Engineer: The target is papillomavirus protein E6: MEPVYSIPALCRLCRVTIDRLHLPCLFCHNVLSLGDLYSFMFKDLNVVIRGYRLFACCVNCLLISANYEMQQYYQCTANASTVQCLTRKSLLFLYVRCDVCMKPLSATEKFDCLTKNDEMHLVRSIWRGTCRLCRKK

The starting design is an antibody Fv: VH: EVQLVESGGGLVQPGGSLRLSCAASGYTPYGLGINWVRQAPGKGLEWMGWISTNGGKAIYADSVKGRFTFSLDTSKSTAYLQMNSLRAEDTAVYYCARQEFSEGMAYWGQGTLVTVSS VL: DIQMTQSPSSLSASVGDRVTITCKASQNIDDYLAWYQQKPGKAPKALIYSADRLRSGVPYRFSGSGSGTDFTLTISSLQPEDFATYYCQQYYIIPYTFGQGTKVEIK

Modelled complex:
């Protein structure tokens, strides 16, 4: 069982503010900028441990990851109403990430998906939709 | 298609310096950086380090740290390996290899031979 | 550092034989394991990534399996063009490391 740390939990454990964290990206190995740390934290991502070292993911590598996983781990597409039928859950109680930036969708963004009956994608067993920022591109 | 071409190899005396180039062409959305790998005659592959194409962070294997420097010229899509204080044991074919997200060293150049001899 | 140990160091086999090469990591690398083929005088060529995923254009007679520490490359029916040295390589954590190689000779 690997321990799972959020950015807030790590800050509490180490008794530091977020701007003092020096976490390398798992993929590009650059130390995350403050903007990268906030992105990682607000996207509900967890720090991983490899070889006794802690890693996070920078914004750029997260975008690459989102695109790569869509190409390699795509399972199916269904519109929002069909997703509710398939899962037997309201989208409001379903975990959904943005296709592009991986941000978790808010309740209002899930409501947008339902209102527009958006196409949603199942990728690596996580449903994907479009957040308001990526919808405007 | 992604292609990598190394150049700059040759004969150099111990203690000398040499700069290798790795010219890249082609595009994928998944590129992370360039690895440098060498192979002494009759031996296996040795990872020497890598340089990220995102921000240019370089990481070196202990065997070359302090003597070798990686750099990028993004305007020319070229990575460079500066080798200083060369030793006989640095004699090898030097490869560059492009790291792709989740796929390891997906694309390799043809290699360039460096010979360190009196 | 993660050491990668290949077995055997060399082998001889006939065209059509099933060939199996193993690679053991000194610690868990999940599925971050690649296999490369290198013919004499040539650069390495990527065959397999993520332990079991075949690169585009690689013949289906090549396959990989394993996770954690024990990995296998299999050639289901050896062909004359498969004469080469094969390397495993972990890309789980820096420094990245290669196995010592396995030379496959055709009888």
């Amino acid at each position: 069982m690997e321990p799972v740390y959020s950015i807030p939990a790590l800050c509490r454990l180490c008794r530091v503010t977020i701007d003092r964290l020096h976490l390398p990206c798992l993929f590009c190995h650059n130390v995350l900028s403050l903007g990268d740390l906030y992105s990682f934290m607000f996207k509900d991502l967890n720090v991983v441990i490899r070889g006794y070292r802690l890693f996070a993911c920078c914004v750029n590598c997260l975008l690459i990851s989102a695109n790569y996983e869509m190409q390699q781990y795509y399972q199916c597409t269904a519109n929002a109403s069909t997703v509710q039928c398939l899962t037997r859950k309201s989208l409001l109680f379903l975990y959904v990430r943005c296709d592009v930036c991986m941000k978790p969708l808010s309740a209002t963004e899930k409501f947008d998906c339902l209102t527009k009956n958006d196409e949603m994608h199942l990728v690596r067993s996580i449903w994907r939709g479009t957040c308001r920022l990526c919808r405007k591109k | 298609e992604v292609q990598l071409v190394e150049s700059g190899g040759g004969l150099v005396q111990p203690g000398g310096s040499l700069r290798l180039s790795c010219a890249a062409s082609g595009y994928t959305p998944y590129g992370l950086g360039i690895n440098w790998v060498r192979q002494a005659p009759g031996k296996g592959l040795e990872w020497m380090g890598w340089i990220s194409t995102n921000g240019g962070k370089a990481i070196y294997a202990d065997s070359v740290k302090g003597r070798f420097t990686f750099s990028l010229d993004t305007s020319k899509s070229t990575a460079y390996l500066q080798m200083n204080s060369l030793r006989a044991e640095d004699t090898a074919v030097y490869y560059c290899a492009r790291q792709e997200f989740s796929e390891g060293m997906a694309y390799w150049g043809q290699g360039t031979l460096v010979t360190v001899s009196s | 550092d993660i050491q990668m140990t290949q077995s055997p160091s060399s082998l001889s086999a006939s065209v059509g034989d099933r060939v199996t090469i193993t690679c053991k990591a000194s610690q868990n690398i999940d599925d971050y394991l690649a296999w490369y083929q290198q013919k004499p005088g040539k650069a390495p060529k990527a065959l397999i990534y993520s332990a079991d995923r075949l690169r585009s254009g690689v013949p289906y007679r090549f396959s990989g399996s394993g996770s954690g520490t024990d990995f296998t490359l299999t050639i289901s029916s050896l062909q004359p063009e498969d004469f080469a040295t094969y390397y495993c390589q972990q890309y789980y954590i820096i420094p990245y490391t290669f196995g010592q190689g396995t030379k496959v000779e055709i009888k």

How does it sit?

Analyst: VH CDR-H1 and CDR-H3 lie against target F27 and the helix around I64 and Y68, while CDR-H2 meets the target loop from C28 to N30. VL reaches target H29, R50, R53, F55, Q72 and Y73. Numbering is sequential along each chain. All structures and binding outcomes here are computed, not measured.

Engineer: The first trial pairs VH Y30L with VL Y32G. VH Y30 rests on target I64, N67 and Y68, and VL Y32 hydrogen-bonds to target R50. What's the binding verdict?

Analyst: Unfavorable: much weaker predicted binding, with no reliable pose. Both tyrosines may supply needed surface, but their effects can't be separated.

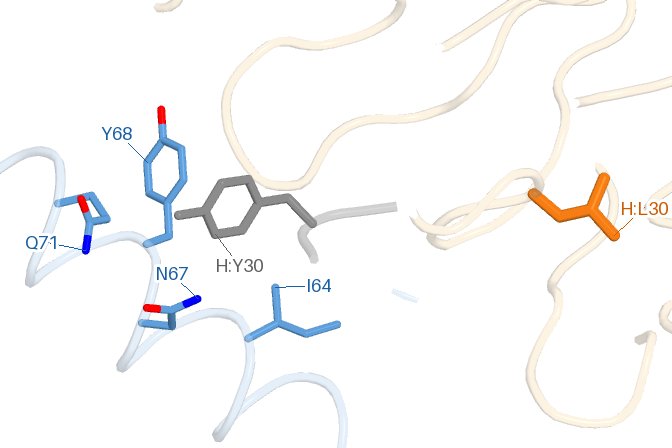
VH Y30L is overlaid on the earlier pose near target I64, N67 and Y68, with the old side chain gray, the new orange and the target blue. The close-ups each come from a single predicted structure, whose polar contacts are dashed; the discussion ignores those that don't recur across predictions.

Engineer: VH N54 has a backbone hydrogen bond with target N30 and touches N60; VL R53 bonds to target Q72 and Y73. Does VH N54I with VL R53T outperform the start?

Analyst: No, it is predicted to underperform badly. Its placement is uncertain, though losing polar contacts is a plausible cause.

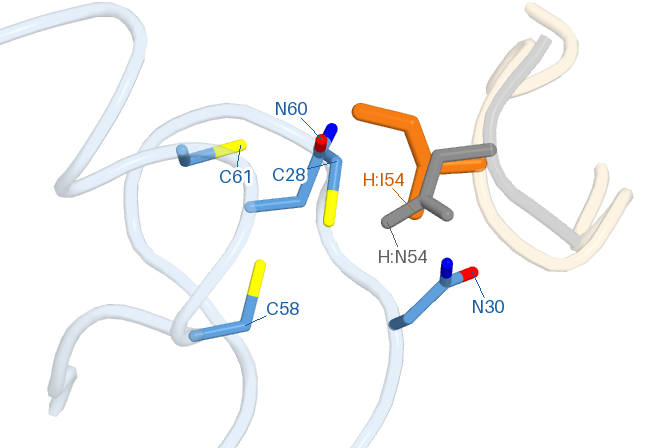
VH N54I is overlaid on the earlier pose near target N30 and N60.

Engineer: VH F101 nestles among target F27, I64, S65 and Y68, and VL I93 touches target R50 and F55. VH F101I with VL I93Y: keep or toss?

Analyst: Toss; modelled binding worsens sharply, and no convincing pose emerges. Isoleucine may underfill the ring's site, or tyrosine may crowd its neighbors.

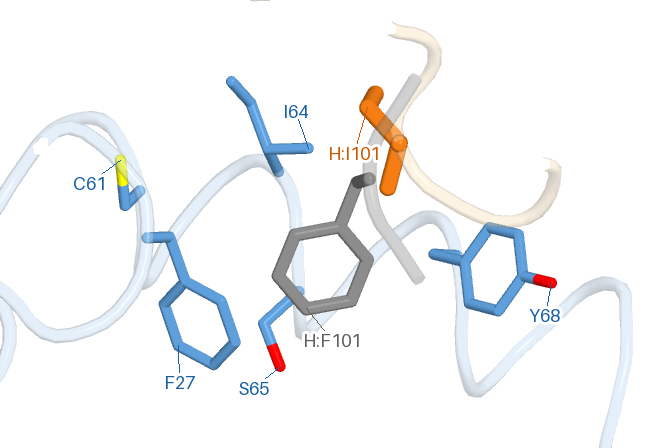
VH F101I is overlaid on the earlier pose near target F27, I64 and Y68.

Engineer: Categorise VH N54G with VH K57R. Both original residues meet target N30, and the lysine also touches target H29.

Analyst: Strongly affinity-reducing, by prediction. Without a dependable pose, I can only suggest that glycine loosens the loop or arginine fits poorly.

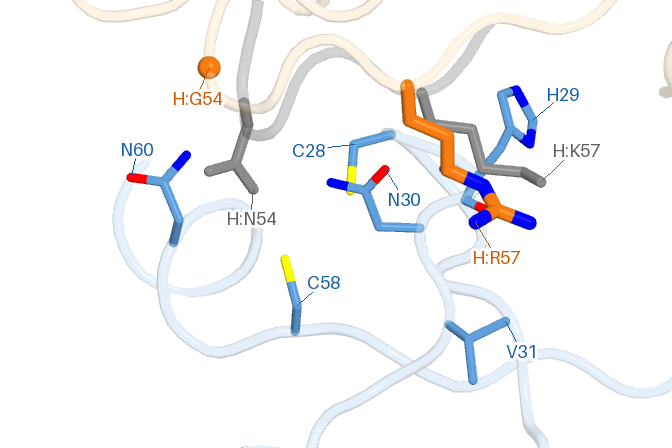
VH N54G and K57R are overlaid on the earlier pose near target H29, N30 and N60.

Engineer: VH N54I returns, now with VL I94W. VL I94 touches target H29 and has a backbone hydrogen bond with target R53. What's the verdict?

Analyst: Unfavorable: far weaker computed binding, with contacts unresolved. Tryptophan may be too bulky, or the loss of VH N54 beside target N30 may matter.

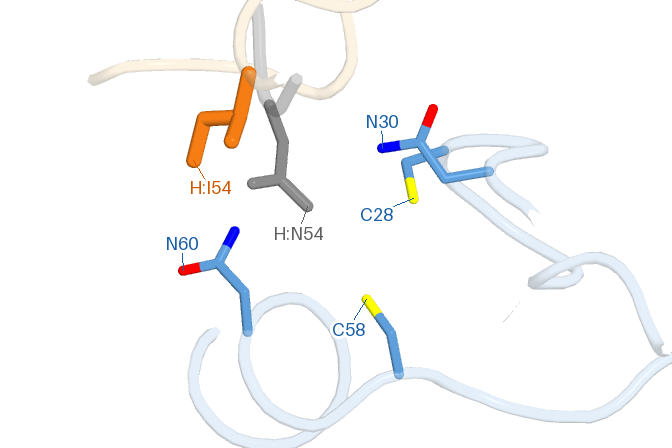
VH N54I is overlaid on the earlier pose near target C28, N30 and N60.

Engineer: Does VH Y30P with VH S52D outperform the start? The tyrosine lies along the target helix, and the serine grazes target C28 and N30.

Analyst: No, predicted binding falls far short, and the pose is unsettled. Proline might distort CDR-H1, or aspartate might bring an unpartnered charge to the interface.

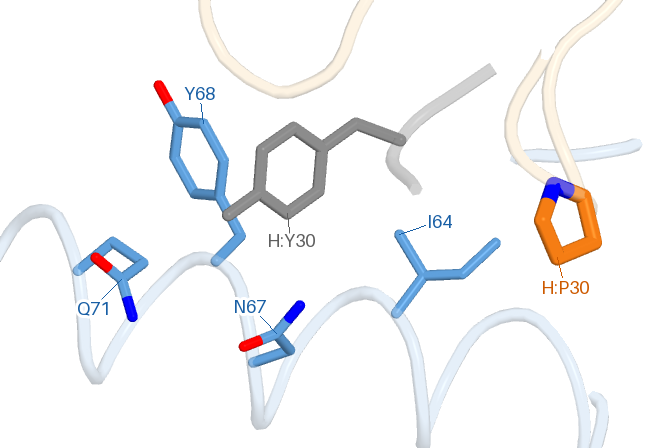
VH Y30P is overlaid on the earlier pose near target I64, N67 and Y68.

Engineer: VH F101 and E103 both lean on target Y68, and the glutamate hydrogen-bonds to it. VH F101V with VH E103G: keep or toss?

Analyst: Toss; expected binding is much worse. No pose is trustworthy, but both side chains shrink, probably leaving target Y68 poorly covered.

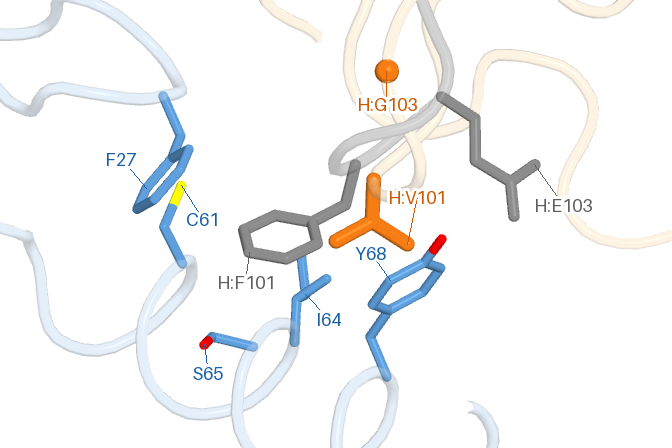
VH F101V and E103G are overlaid on the earlier pose near target F27, I64 and Y68.

Engineer: Categorise VH F101Y with VL I94T. The phenylalanine sits between target F27 and the helix; the isoleucine meets target H29 and R53.

Analyst: Affinity-enhancing in the prediction, so both mutations carry forward. VH Y101 keeps the ring's packing and adds a hydrogen bond to target E69. VL T94 gives up packing on target H29 but adds a hydrogen bond to target R53. VH S52 now rests on target C28, while VL R53 loses its bond to target Q72. The new hydroxyls probably help by finding charged partners, though neither mutation is isolated.

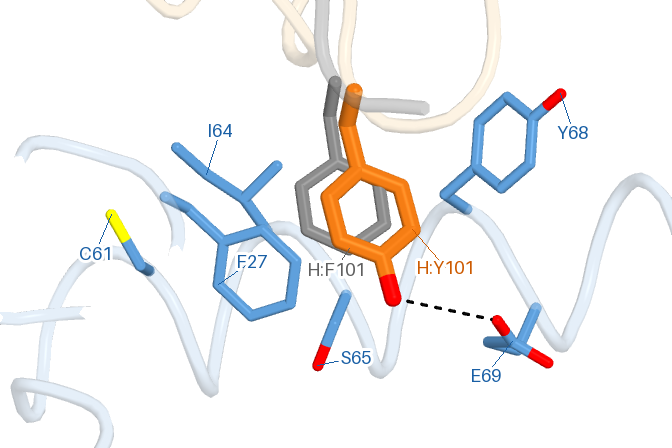
VH F101Y is shown with target F27, I64, Y68 and E69.

Engineer: VH G31 skims target I64, and VL Y92 meets target R50 through packing and a backbone hydrogen bond. What's the verdict on VH G31S with VL Y92P?

Analyst: Unfavorable: weaker predicted binding than the best design so far. VH S31 remains marginal, while VL P92 contacts target L26 and H29 instead. VL D30 gains a salt bridge to target R50, but the bonds from VL Y32 to target R50 and VH Y101 to target E69 disappear. That suggests an unhelpful shift in the pose.

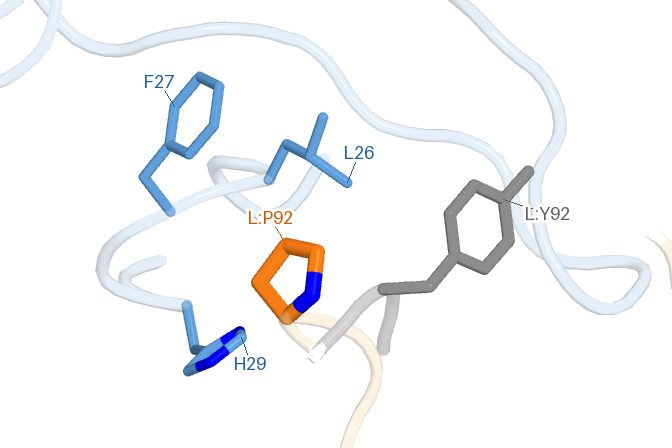
VL Y92P is shown near target L26, F27 and H29, with the old binder overlaid on the new pose.

Engineer: VH E103 bonds to target Y68, and framework residue VL Y49 brushes target Y68 and Q72. Does VH E103K with VL Y49L outperform the best design so far?

Analyst: No, it is computed to bind far worse and has no clear placement. The charge reversal may cost that bond, although the framework mutation could contribute.

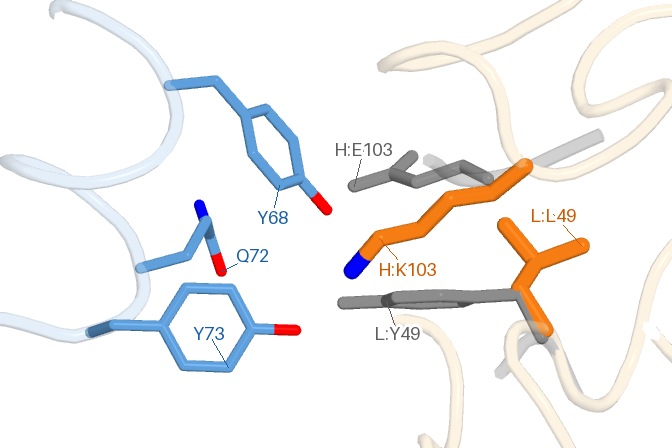
VH E103K and VL Y49L are overlaid on the earlier pose near target Y68, Q72 and Y73.

Engineer: VH Y30 now touches target N67 and Y68, while VH Y101 spans target F27 and the helix, bonding to E69. VH Y30N with VH Y101L: keep or toss?

Analyst: Toss; predicted binding drops steeply. The new contacts are uncertain, but removing both rings likely strips packing from the target helix.

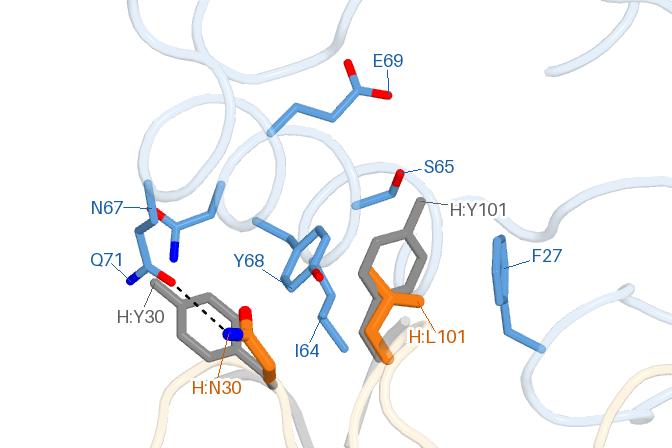
VH Y30N and Y101L are shown with target F27, N67, Y68 and E69.

Engineer: Categorise VH K57T with VH S102L. The lysine lies against target H29 and N30, the serine against target Y68.

Analyst: Affinity-enhancing, as modelled, and both join the best design so far. VH T57 keeps the packing and adds backbone and side-chain hydrogen bonds with target N30. VH S52 also bonds to that asparagine, leaving target C28, and VH N54 trades its backbone bond for a side-chain one, leaving target N60. VH L102 stays on target Y68, and VH Y30 regains target I64. The short threonine may organize a polar network while leucine offers the target ring more nonpolar surface; either could drive the gain.

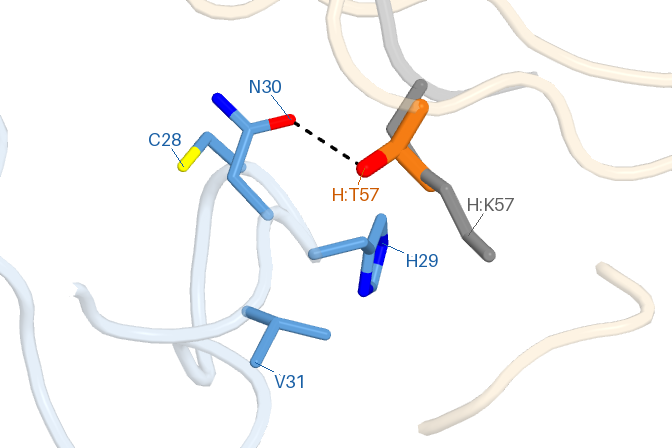
VH K57T is shown with target H29, N30 and V31.

Engineer: VH W50 covers target C28 and H29, and VH Y101 bonds to target E69. What's the verdict on VH W50F with VH Y101W?

Analyst: Unfavorable: much weaker expected binding. VH F50 loses target C28, and VH W101 adds target C61 but loses the E69 bond. VH N54 also stops bonding to target N30. Extra bulk apparently doesn't repay these losses, though the contacts hardly explain so large a drop.

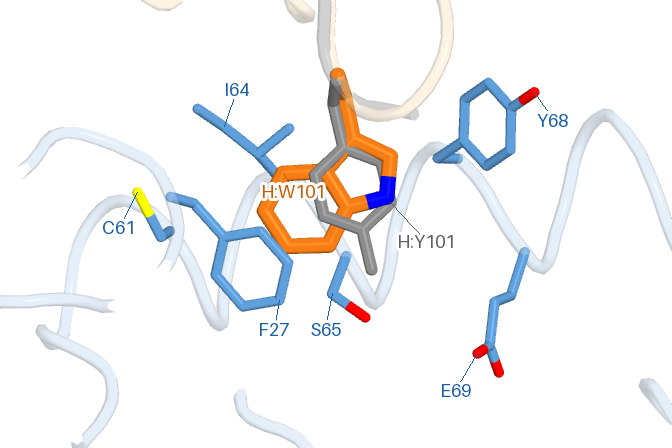
VH Y101W is shown with target F27, C61, Y68 and E69.

Engineer: VH G56 only grazes target N30, as VL Y49 does target Y68 and Q72. Does VH G56K with VL Y49H outperform the best design so far?

Analyst: No, they are predicted to perform about alike, so neither mutation is kept. Both new residues stay peripheral, which may explain it. VL R53 gains a bond to the backbone of target Q72, while VH T57 loses its backbone bond with target N30.

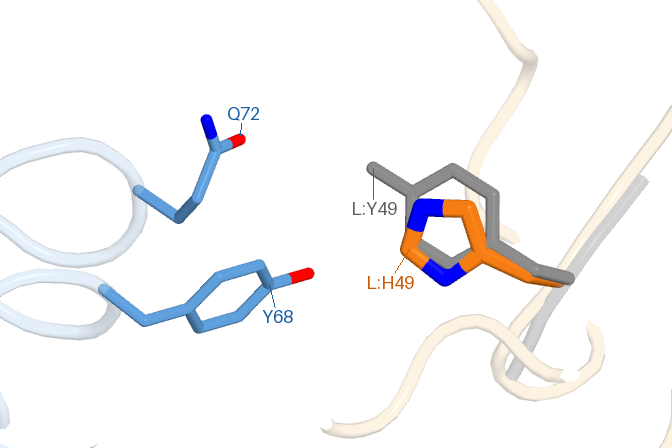
VL Y49H is shown with target Y68 and Q72.

Engineer: VH Y101 and L102 both press on target Y68, with the tyrosine also reaching target F27 and E69. VH Y101K with VH L102I: keep or toss?

Analyst: Toss; computed binding is far worse, with no credible pose. Lysine could in principle pair with target E69, but probably can't replace the ring's packing. Isoleucine's branching may also interfere.

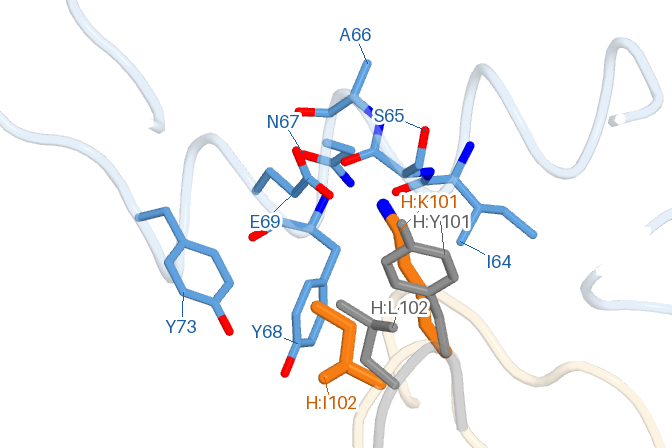
VH Y101K and L102I are overlaid on the earlier pose near target I64, Y68 and E69.

Engineer: Which design is best overall?

Analyst: The one carrying VH K57T, F101Y and S102L with VL I94T. Its predicted binding is far better than the start's, with moderate confidence in the interface.

Its sequence is: VH: EVQLVESGGGLVQPGGSLRLSCAASGYTPYGLGINWVRQAPGKGLEWMGWISTNGGTAIYADSVKGRFTFSLDTSKSTAYLQMNSLRAEDTAVYYCARQEYLEGMAYWGQGTLVTVSS VL: DIQMTQSPSSLSASVGDRVTITCKASQNIDDYLAWYQQKPGKAPKALIYSADRLRSGVPYRFSGSGSGTDFTLTISSLQPEDFATYYCQQYYITPYTFGQGTKVEIK

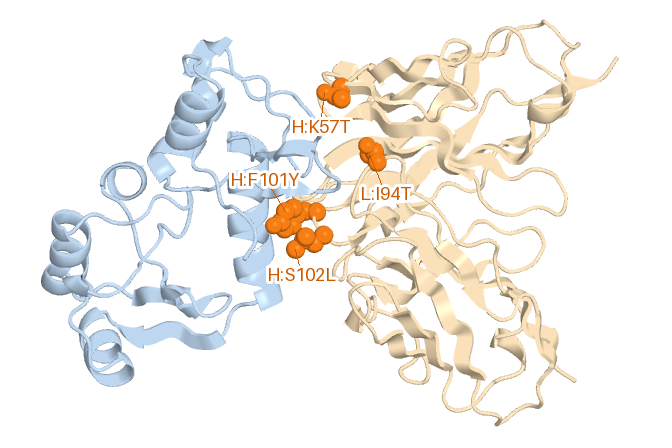
The final complex shows the target in pale blue, the binder in pale orange and the mutated side chains as orange spheres.

Engineer: What does this target want from a binder?

Analyst: The predictions favor tyrosine at VH 101, packed between target F27 and the helix and bonded to target E69. Around target Y68 they favor aromatic VH Y30, nonpolar VH L102 and hydrogen-bonding VH E103. Target N30 suits small polar side chains at VH 52, 54 and 57, with VH W50 covering target C28 and H29. VL Y32 and Y92 hold target R50, and VL T94 offers a hydroxyl to target R53.

They disfavor variants with aliphatic residues, lysine or tryptophan at VH 101, proline at VL 92, or replacements for VH Y30, N54 or E103. Every trial changes two residues, so each single-position preference remains an inference.